# A nanobody interface on a bacterial glutaredoxin

The surface considered here lies around the Cys-Pro-Tyr-Cys motif of a bacterial glutaredoxin, a small redox protein, and takes in neighbouring loops and helices. The binder covering it is a nanobody of 125 residues. All structures and outcomes below are computational predictions evaluated at the interface, not measurements.

Target sequence: MAEVIIYRTQYCPYCDMAKRLFREMEVPFEEIDITHDPEARAELIQRTGGKRTVPQIFINGTSVGGFTDVQALRRSGELDTMLATQ

Starting nanobody: EVQLVESGGGLVEAGGSLRLSCVASGLTFSRYLMAWFRQVPGQEREFVSHIDWDDGSTYYADSVKGRFTISRDNAKNAMYLQMNELKPDDTAVYYCAAIRISGSGIYIDEGDIFWGQGTQVTVSS

Predicted starting complex, target first:
């Protein structure tokens, strides 16, 4: 099974949409809530090359971007491929 | 200056309906995610619904889906929440929120959320 990690904050409707997308696909995921965690915020910025928004989604360690990026991958069929390759 | 003013709350019997309004000034919806949250005393604010200003798509928390309908009037800078089939569990202070966005991303800085004062919704059994 592919590893899916979602960085999020407490008040993030787009994060909730990303979670729903993976739940509907029956894909397990881990959430990292960075609201009150300065170290996790720094990790997010470092791992994404400077992005300061959530959600930030990683599949098998690869940064795939935010919710609309994952939606686009789903529409193209690439998301299923990424999730199946592990 | 960003200001959000909620109205339309009140006391209603279970099964009843209310319509909440949020009028915004000092912002444009394209730079903000507009959403409804609610809060029961002693708990964190809970997401209720938002509407995507770009394509008009709506999103609802599972607990309200099928009963609540969010809408907006761009000309009036207003957002609405139609609440039907109300349950005692819907009792809360309802907040309009404007959250600064970049595309479909939410900035991680805490100062990018504007809240209204809230409007009380009480659903009696």
């Amino acid at each position: 099974m592919a590893e899916v990690i979602i960085y999020r904050t407490q008040y993030c409707p787009y994060c909730d949409m990303a979670k729903r997308l993976f739940r509907e696909m029956e894909v397990p995921f881990e959430e990292i809530d960075i609201t009150h965690d300065p170290e996790a915020r720094a990790e997010l910025i470092q791992r994404t090359g400077g992005k300061r928004t959530v959600p930030q989604i990683f599949i098998n360690g690869t940064s795939v971007g935010g919710f609309t990026d994952v939606q686009a991958l789903r529409r193209s069929g690439e998301l299923d491929t990424m999730l199946a390759t592990q | 200056e960003v200001q959000l003013v909620e109205s339309g709350g009140g006391l209603v019997e279970a099964g009843g309906s209310l319509r909440l309004s949020c009028v915004a000034s000092g912002l444009t919806f394209s730079r903000y995610l507009m959403a409804w949250f609610r809060q029961v005393p002693g708990q964190e604010r809970e997401f209720v619904s938002h509407i995507d200003w770009d394509d008009g798509s709506t999103y609802y928390a599972d607990s309200v889906k099928g009963r609540f309908t969010i809408s907006r009037d761009n000309a009036k800078n207003a957002m609405y929440l139609q609440m039907n089939e109300l349950k005692p569990d819907d009792t809360a202070v309802y907040y309009c929120a404007a959250i600064r966005i970049s595309g479909s991303g939410i900035y991680i800085d805490e100062g990018d959320i504007f809240w209204g004062q809230g409007t009380q919704v009480t659903v009696s059994s």

Residues are numbered sequentially along each chain, without an antibody numbering scheme. Substitutions always refer to the binder, and each trial is compared with the parent, the best design up to that point.

At the start, the binder's third complementarity-determining region (CDR3) runs along the target's Arg52–Val54 loop. Its Ile106 and Ile108 form backbone hydrogen bonds with that loop, and its Asp109 makes a salt bridge with target Arg52. CDR1, CDR2 and the framework meet the target between Gln10 and Arg20.

## CDR3 and the contacts around target Asp16

For Y59F with I108K, predicted binding is much weaker, and no reliable complex emerges. Phenylalanine lacks the hydroxyl available to binder Tyr59, which hydrogen-bonds to target Arg20 and the Asp16 backbone. Binder Ile108 packs against target Ile34, Ile45 and Val54, close to Arg41 and Arg52, so lysine plausibly suits neither the nonpolar contacts nor the surrounding charge.

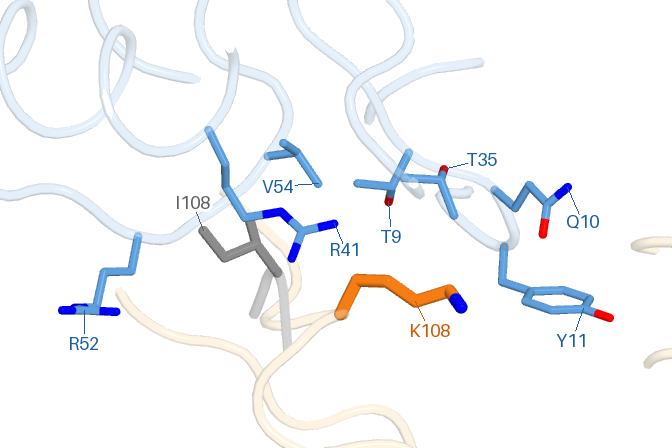
I108K is shown near target Arg41, Arg52 and Val54, with the old side chain gray, the new one orange and target residues blue. Here and below, any dashes link polar atoms that lie close in one sampled model; some don't hold up in repeat predictions, and the text doesn't count them.

Introducing S104T, G105V and I106N brings a steep decline in modelled binding and leaves the pose uncertain. Threonine keeps a hydroxyl where binder Ser104 bonds to target Thr68, but valine restricts a flexible glycine position. Asparagine also replaces the nonpolar side chain lying on target Cys12 and Tyr14. Any of these could contribute.

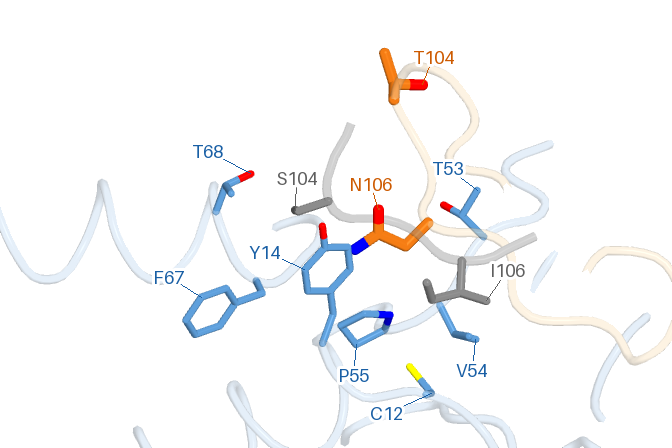
S104T and I106N are overlaid on the parent's pose near target Cys12, Tyr14, Val54 and Thr68.

Placing I101S, G103A and E110W in the binder lowers its predicted affinity. Binder Ile101 packs on target Tyr14, whereas none of the new residues makes a lasting contact. Binder Ser104 also leaves Tyr14, and Tyr59 leaves target Arg20. Although binder Ile106 gains packing on target Val54, this apparently fails to compensate.

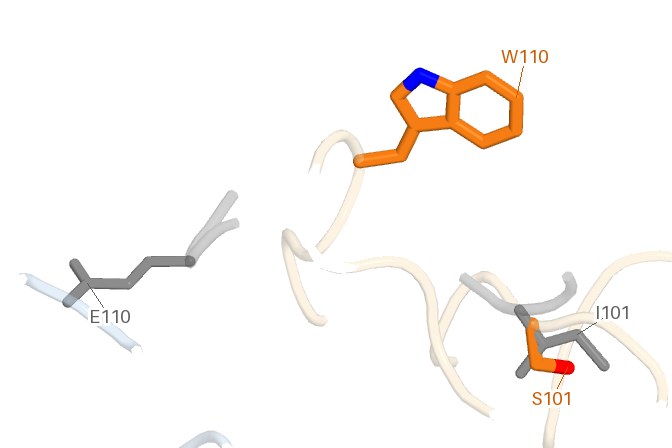
E110W and I101S are shown with the old binder laid onto the new pose and no target residue near enough to draw.

The result for L33I, Y59K and S104G is that computed binding improves. Binder Lys59 trades the tyrosine's contacts for a salt bridge with target Asp16. Binder Ile33 and Gly104 touch the target only lightly, and the bonds from position 104 to target Thr68 disappear. Elsewhere, binder Phe47 and His50 engage target Tyr11, and binder Glu44 bonds to target His36. The charge pairing is an attractive explanation, though it is not tested alone. This variant becomes the parent.

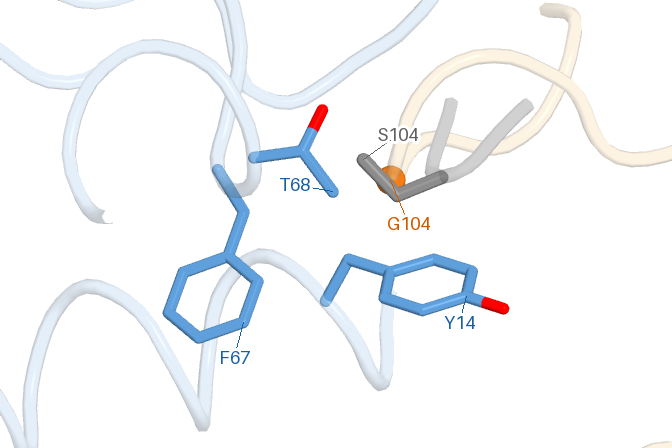
S104G is shown beside target Tyr14, Phe67 and Thr68.

If the binder undergoes K59Q, Y107F and I108T, its complex is expected to form far less readily, and it cannot be placed with confidence. Glutamine cannot sustain the salt bridge to target Asp16, and threonine offers less nonpolar surface to target Ile34 and Val54. Phenylalanine keeps the ring that rests on target Thr53 and seems the mildest change.

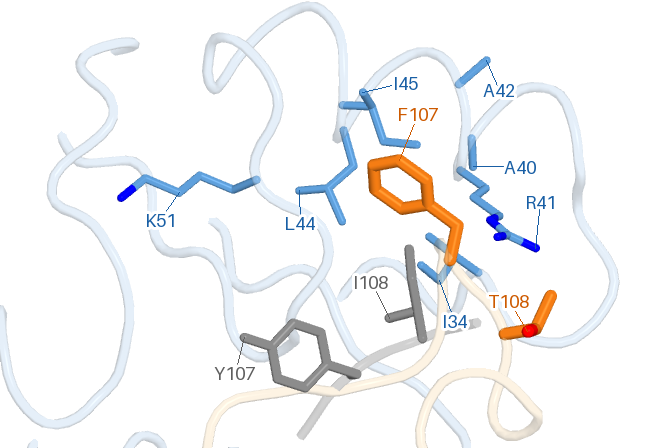
Y107F and I108T are superimposed on the parent's pose near target Ile34, Arg41, Leu44 and Ile45.

## The edge of the interface and the contacts with target Thr53 and Val54

Judged against the parent, D54R with S102D confers greatly diminished predicted binding, without a dependable pose. Binder Asp54 has no persistent contact and Ser102 only grazes target Thr53, so the contacts do not explain the loss.

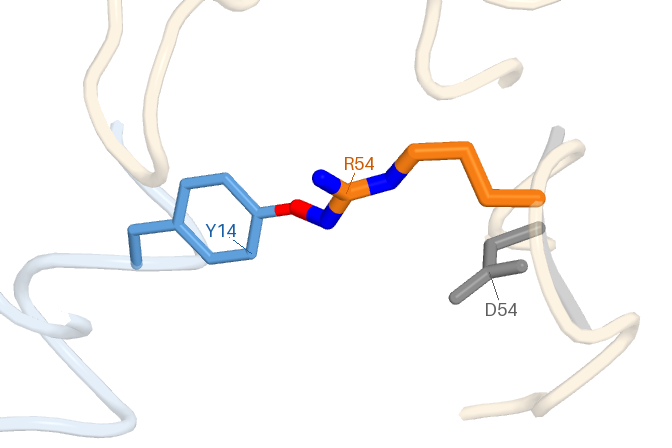
D54R is shown near target Tyr14.

For I106P with Y107N, modelled binding is far lower and the binder's position is unresolved. Binder Ile106 packs on target Tyr11, Tyr14 and Val54 and pairs with the Val54 backbone. Proline constrains the chain and has less reach, while asparagine removes the ring lying on target Thr53.

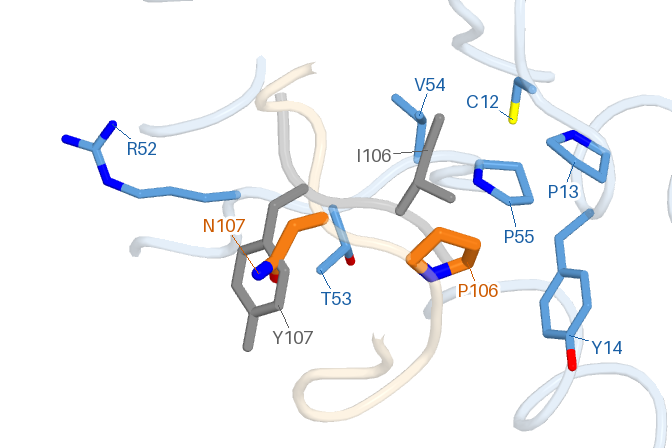
I106P and Y107N are shown near target Tyr14, Thr53 and Val54.

Introducing S102P, G104L and G105W gives a large drop in predicted binding and no credible arrangement of the complex. The original residues merely brush the target, with the glycines near its Tyr14 and Pro55. Stiffening the loop while adding two large side chains may prevent it from taking its bound shape.

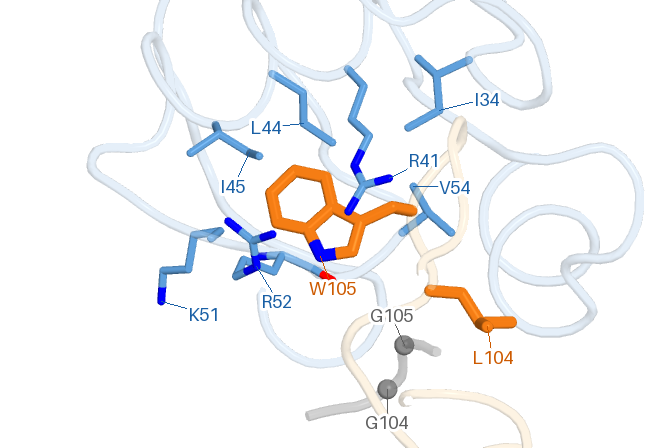
G105W and G104L are laid onto the parent's pose, with target Ile34, Arg41, Arg52 and Val54 drawn.

Building G103I and I106F into the binder sharply lowers its computed affinity, and docking becomes uncertain. In this parent, the backbone of binder Gly103 bonds to target Thr68, a geometry that a branched residue might disturb. Phenylalanine is nonpolar like Ile106, but its rigid ring may fit poorly between target Tyr11 and Tyr14.

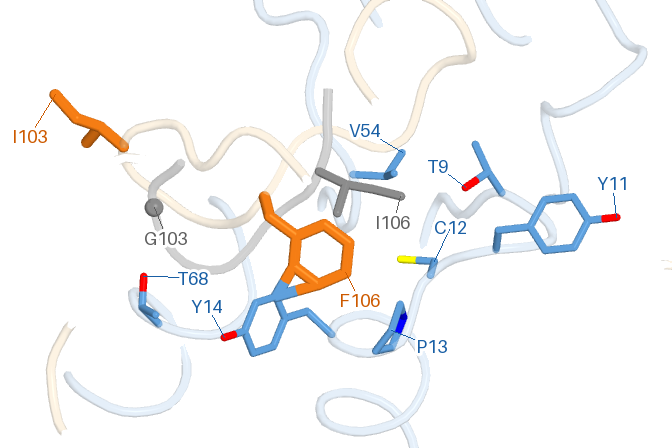
I106F and G103I are shown near target Tyr11, Tyr14, Val54 and Thr68.

The outcome for G103F with D109N is that predicted binding deteriorates severely, with no trustworthy pose. Binder Asp109 forms salt bridges with target Arg41 and Arg52, which neutral asparagine cannot reproduce. Added bulk at binder position 103 is an alternative cause.

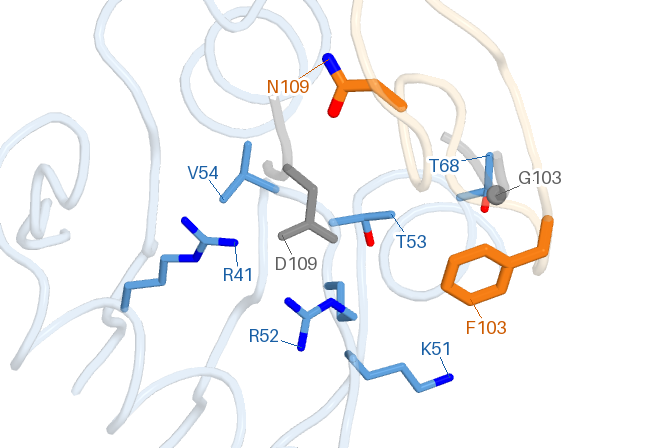
D109N and G103F are overlaid on the parent's pose near target Arg41, Arg52 and Thr68.

If the binder receives D54R and D112F, its complex is predicted to form about as readily, and the parent is retained. Binder Arg54 skims target Tyr14, Phe112 makes no stable contact, and Asp109 loses its salt bridge to target Arg41. Since D54R is tolerated here, suspicion for the earlier loss shifts towards S102D.

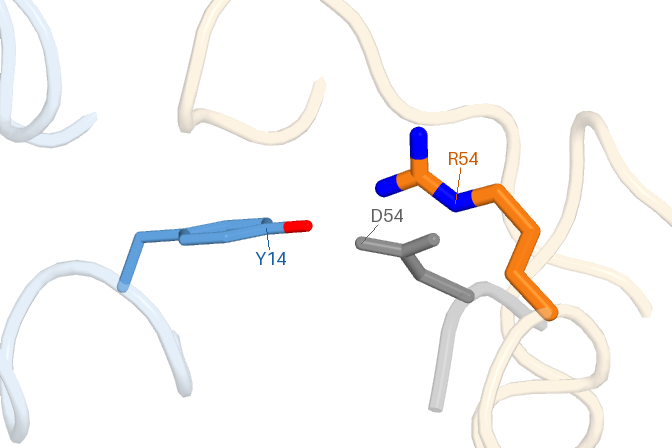
D54R is drawn beside target Tyr14.

Relative to the parent, I106R, Y107L and I108Y confer much weaker modelled binding and an ill-defined complex. Arginine puts a charge into the largely nonpolar contact with target Tyr11, Tyr14 and Val54. The other substitutions reshape the side chains facing target Thr53 and Ile34, so the whole segment may lose its fit.

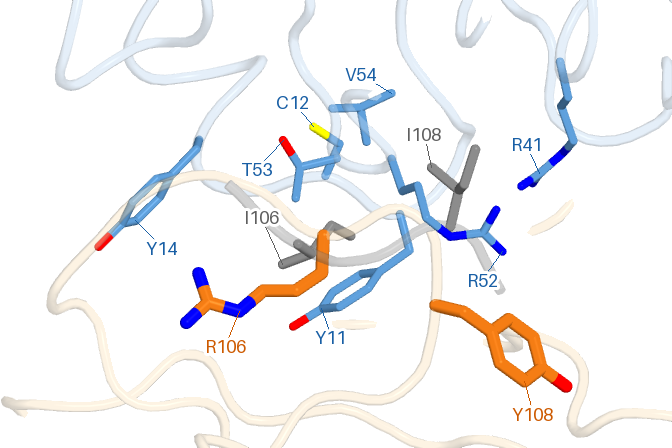
I108Y and I106R are shown near target Tyr11, Tyr14, Arg41 and Val54.

For Y107Q with I108L, expected binding is again far lower, with no convincing pose. Leucine matches isoleucine in size but branches differently, which may matter against target Ile34 and Val54. Loss of the aromatic ring on target Thr53 could equally be responsible.

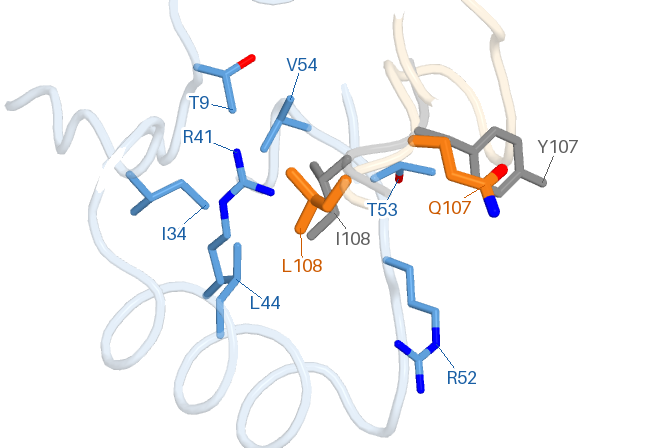
I108L and Y107Q are shown near target Ile34, Arg41, Thr53 and Val54.

## The surface around target Tyr14 and the adjoining loop

Introducing R31T, I33L and S102D produces a steep fall in predicted binding and an unreliable pose. Binder Arg31 has no sustained contact, and I33L restores the starting leucine near target Pro13. Contacts offer little explanation, although both variants containing S102D fare badly.

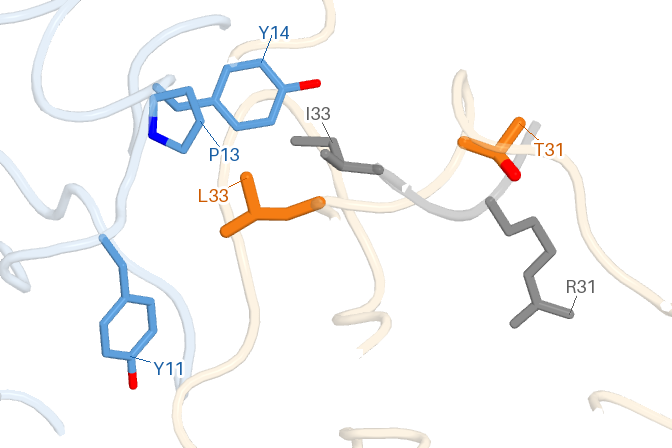
I33L and R31T are shown with target Tyr11, Pro13 and Tyr14.

Adding D52L, D54R and D112F to the binder raises its predicted affinity. Binder Asp52 only brushes target Tyr14, Leu52 lightly touches both Tyr14 and Met17, and the other new residues make no steady contact. D54R and D112F together were neutral in the same parent, so the gain in this background points to D52L. Removing a carboxylate beside an aromatic ring and a methionine is a plausible reason. All three substitutions are carried forward.

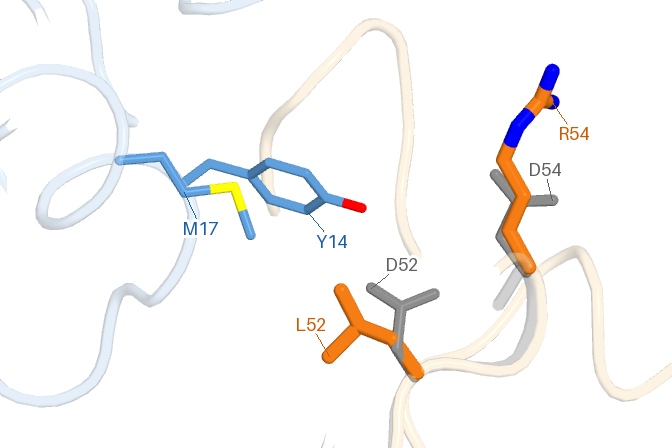
D52L and D54R are shown near target Tyr14 and Met17.

The finding for I33L, I106P and I108Y is that computed binding deteriorates greatly, although a pose is obtained. Binder Leu33 adds packing on target Tyr11, and Tyr108 reaches target Leu44 and the Lys51 backbone. Binder Pro106 keeps the backbone bond to target Val54, but packs on Pro13 instead of Tyr11, Tyr14 and Val54. Binder His50 and Gly103 lose their hydrogen bonds, Ile101 leaves target Tyr14, and Lys59 approaches the like charge of target Arg8. The new contacts apparently cannot offset this disruption.

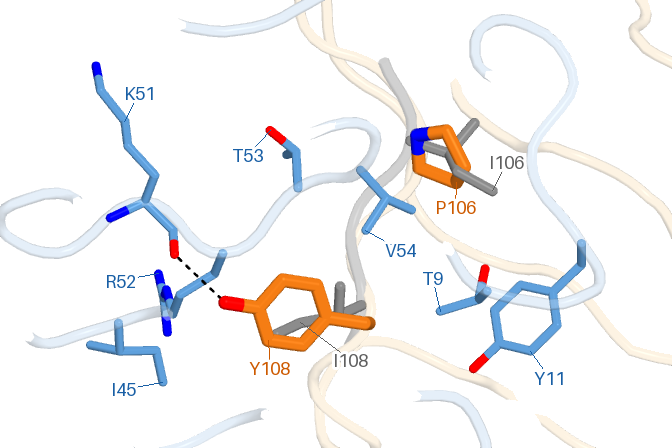
I108Y and I106P are shown near target Tyr11, Ile45, Lys51 and Val54.

If the binder undergoes L52R, I106A and Y107P, the complex is expected to form much less readily, and its geometry is in doubt. Arginine returns a charge to the vicinity of target Tyr14 and Met17. Alanine removes most of the side chain packed on target Tyr11 and Tyr14, while proline replaces the ring on target Thr53 and may distort the backbone pairing.

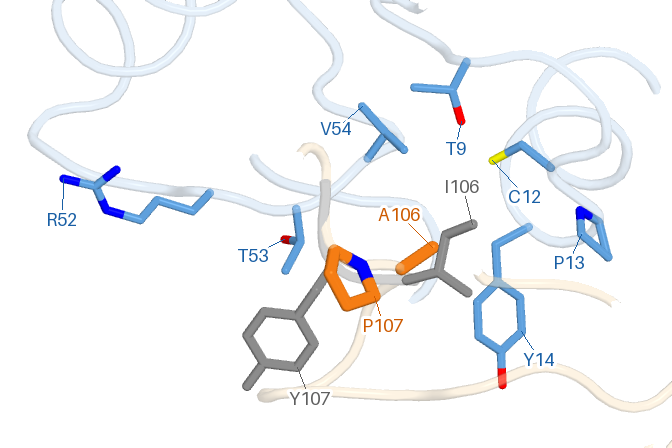
I106A and Y107P are shown near target Cys12, Tyr14, Thr53 and Val54.

Judged against the parent, L52I with G104Y confers improved predicted binding. Binder Ile52 packs on target Tyr14, which leucine only grazed. Binder Tyr104 lies against target Tyr14, Met17 and Phe67, covering nonpolar surface that glycine cannot. Binder Ile106 also gains contact with target Cys12, while Gly103 loses its bond to target Thr68. Fuller packing around Tyr14 probably explains the gain, though the two contributions cannot be separated. Both substitutions are kept.

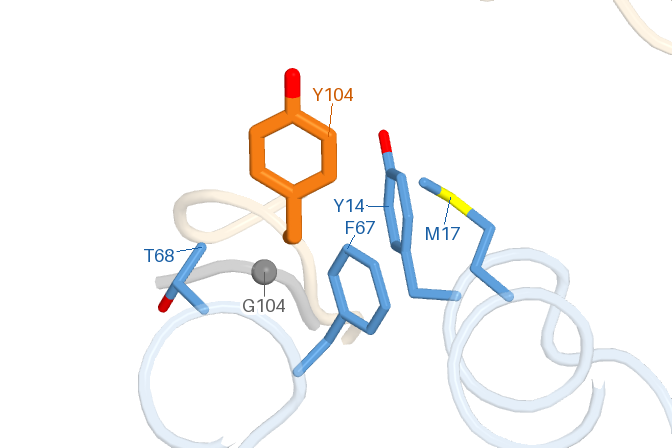
G104Y is shown beside target Tyr14, Met17, Phe67 and Thr68.

## The interface as a whole

This last variant is the best overall, with a confidently modelled interface and far better predicted binding than the starting nanobody. It carries L33I, D52I, D54R, Y59K, S104Y and D112F, and its Arg54 now hydrogen-bonds to target Tyr14.

Final nanobody: EVQLVESGGGLVEAGGSLRLSCVASGLTFSRYIMAWFRQVPGQEREFVSHIIWRDGSTKYADSVKGRFTISRDNAKNAMYLQMNELKPDDTAVYYCAAIRISGYGIYIDEGFIFWGQGTQVTVSS

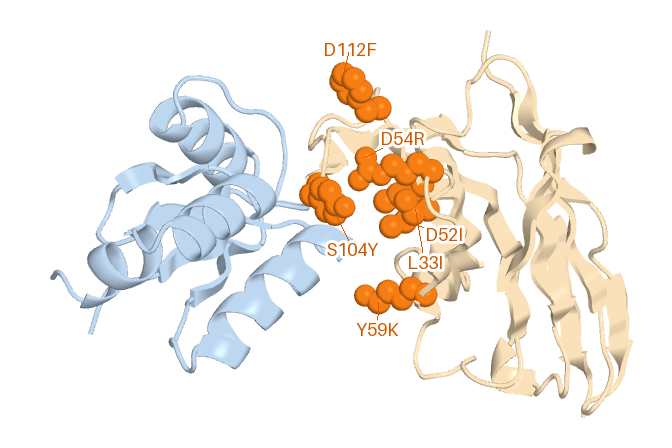
The final complex is shown with the target pale blue, the binder pale orange and side chains differing from the start as orange spheres.

The predictions favor preserving binder Ile106, Tyr107, Ile108 and Asp109. The isoleucines supply branched nonpolar side chains and backbone pairing along the target's Arg52–Val54 loop, the tyrosine rests on Thr53, and the aspartate complements Arg52. Every variant altering this segment fares far worse, although each carries several substitutions, so no single residue is shown to be indispensable.

Around target Tyr14, the models favor a nonpolar residue at binder position 52 and an aromatic ring at 104 that also reaches Met17 and Phe67. A positive charge at binder position 59 suits target Asp16, while binder Phe37, Phe47, His50 and Ile99 enclose target Tyr11. On the same computed evidence, the changes to avoid are charged residues or proline in place of the two isoleucines, loss of the charge at 109, aspartate at 102, and bulky replacements for the glycines at 103 and 105.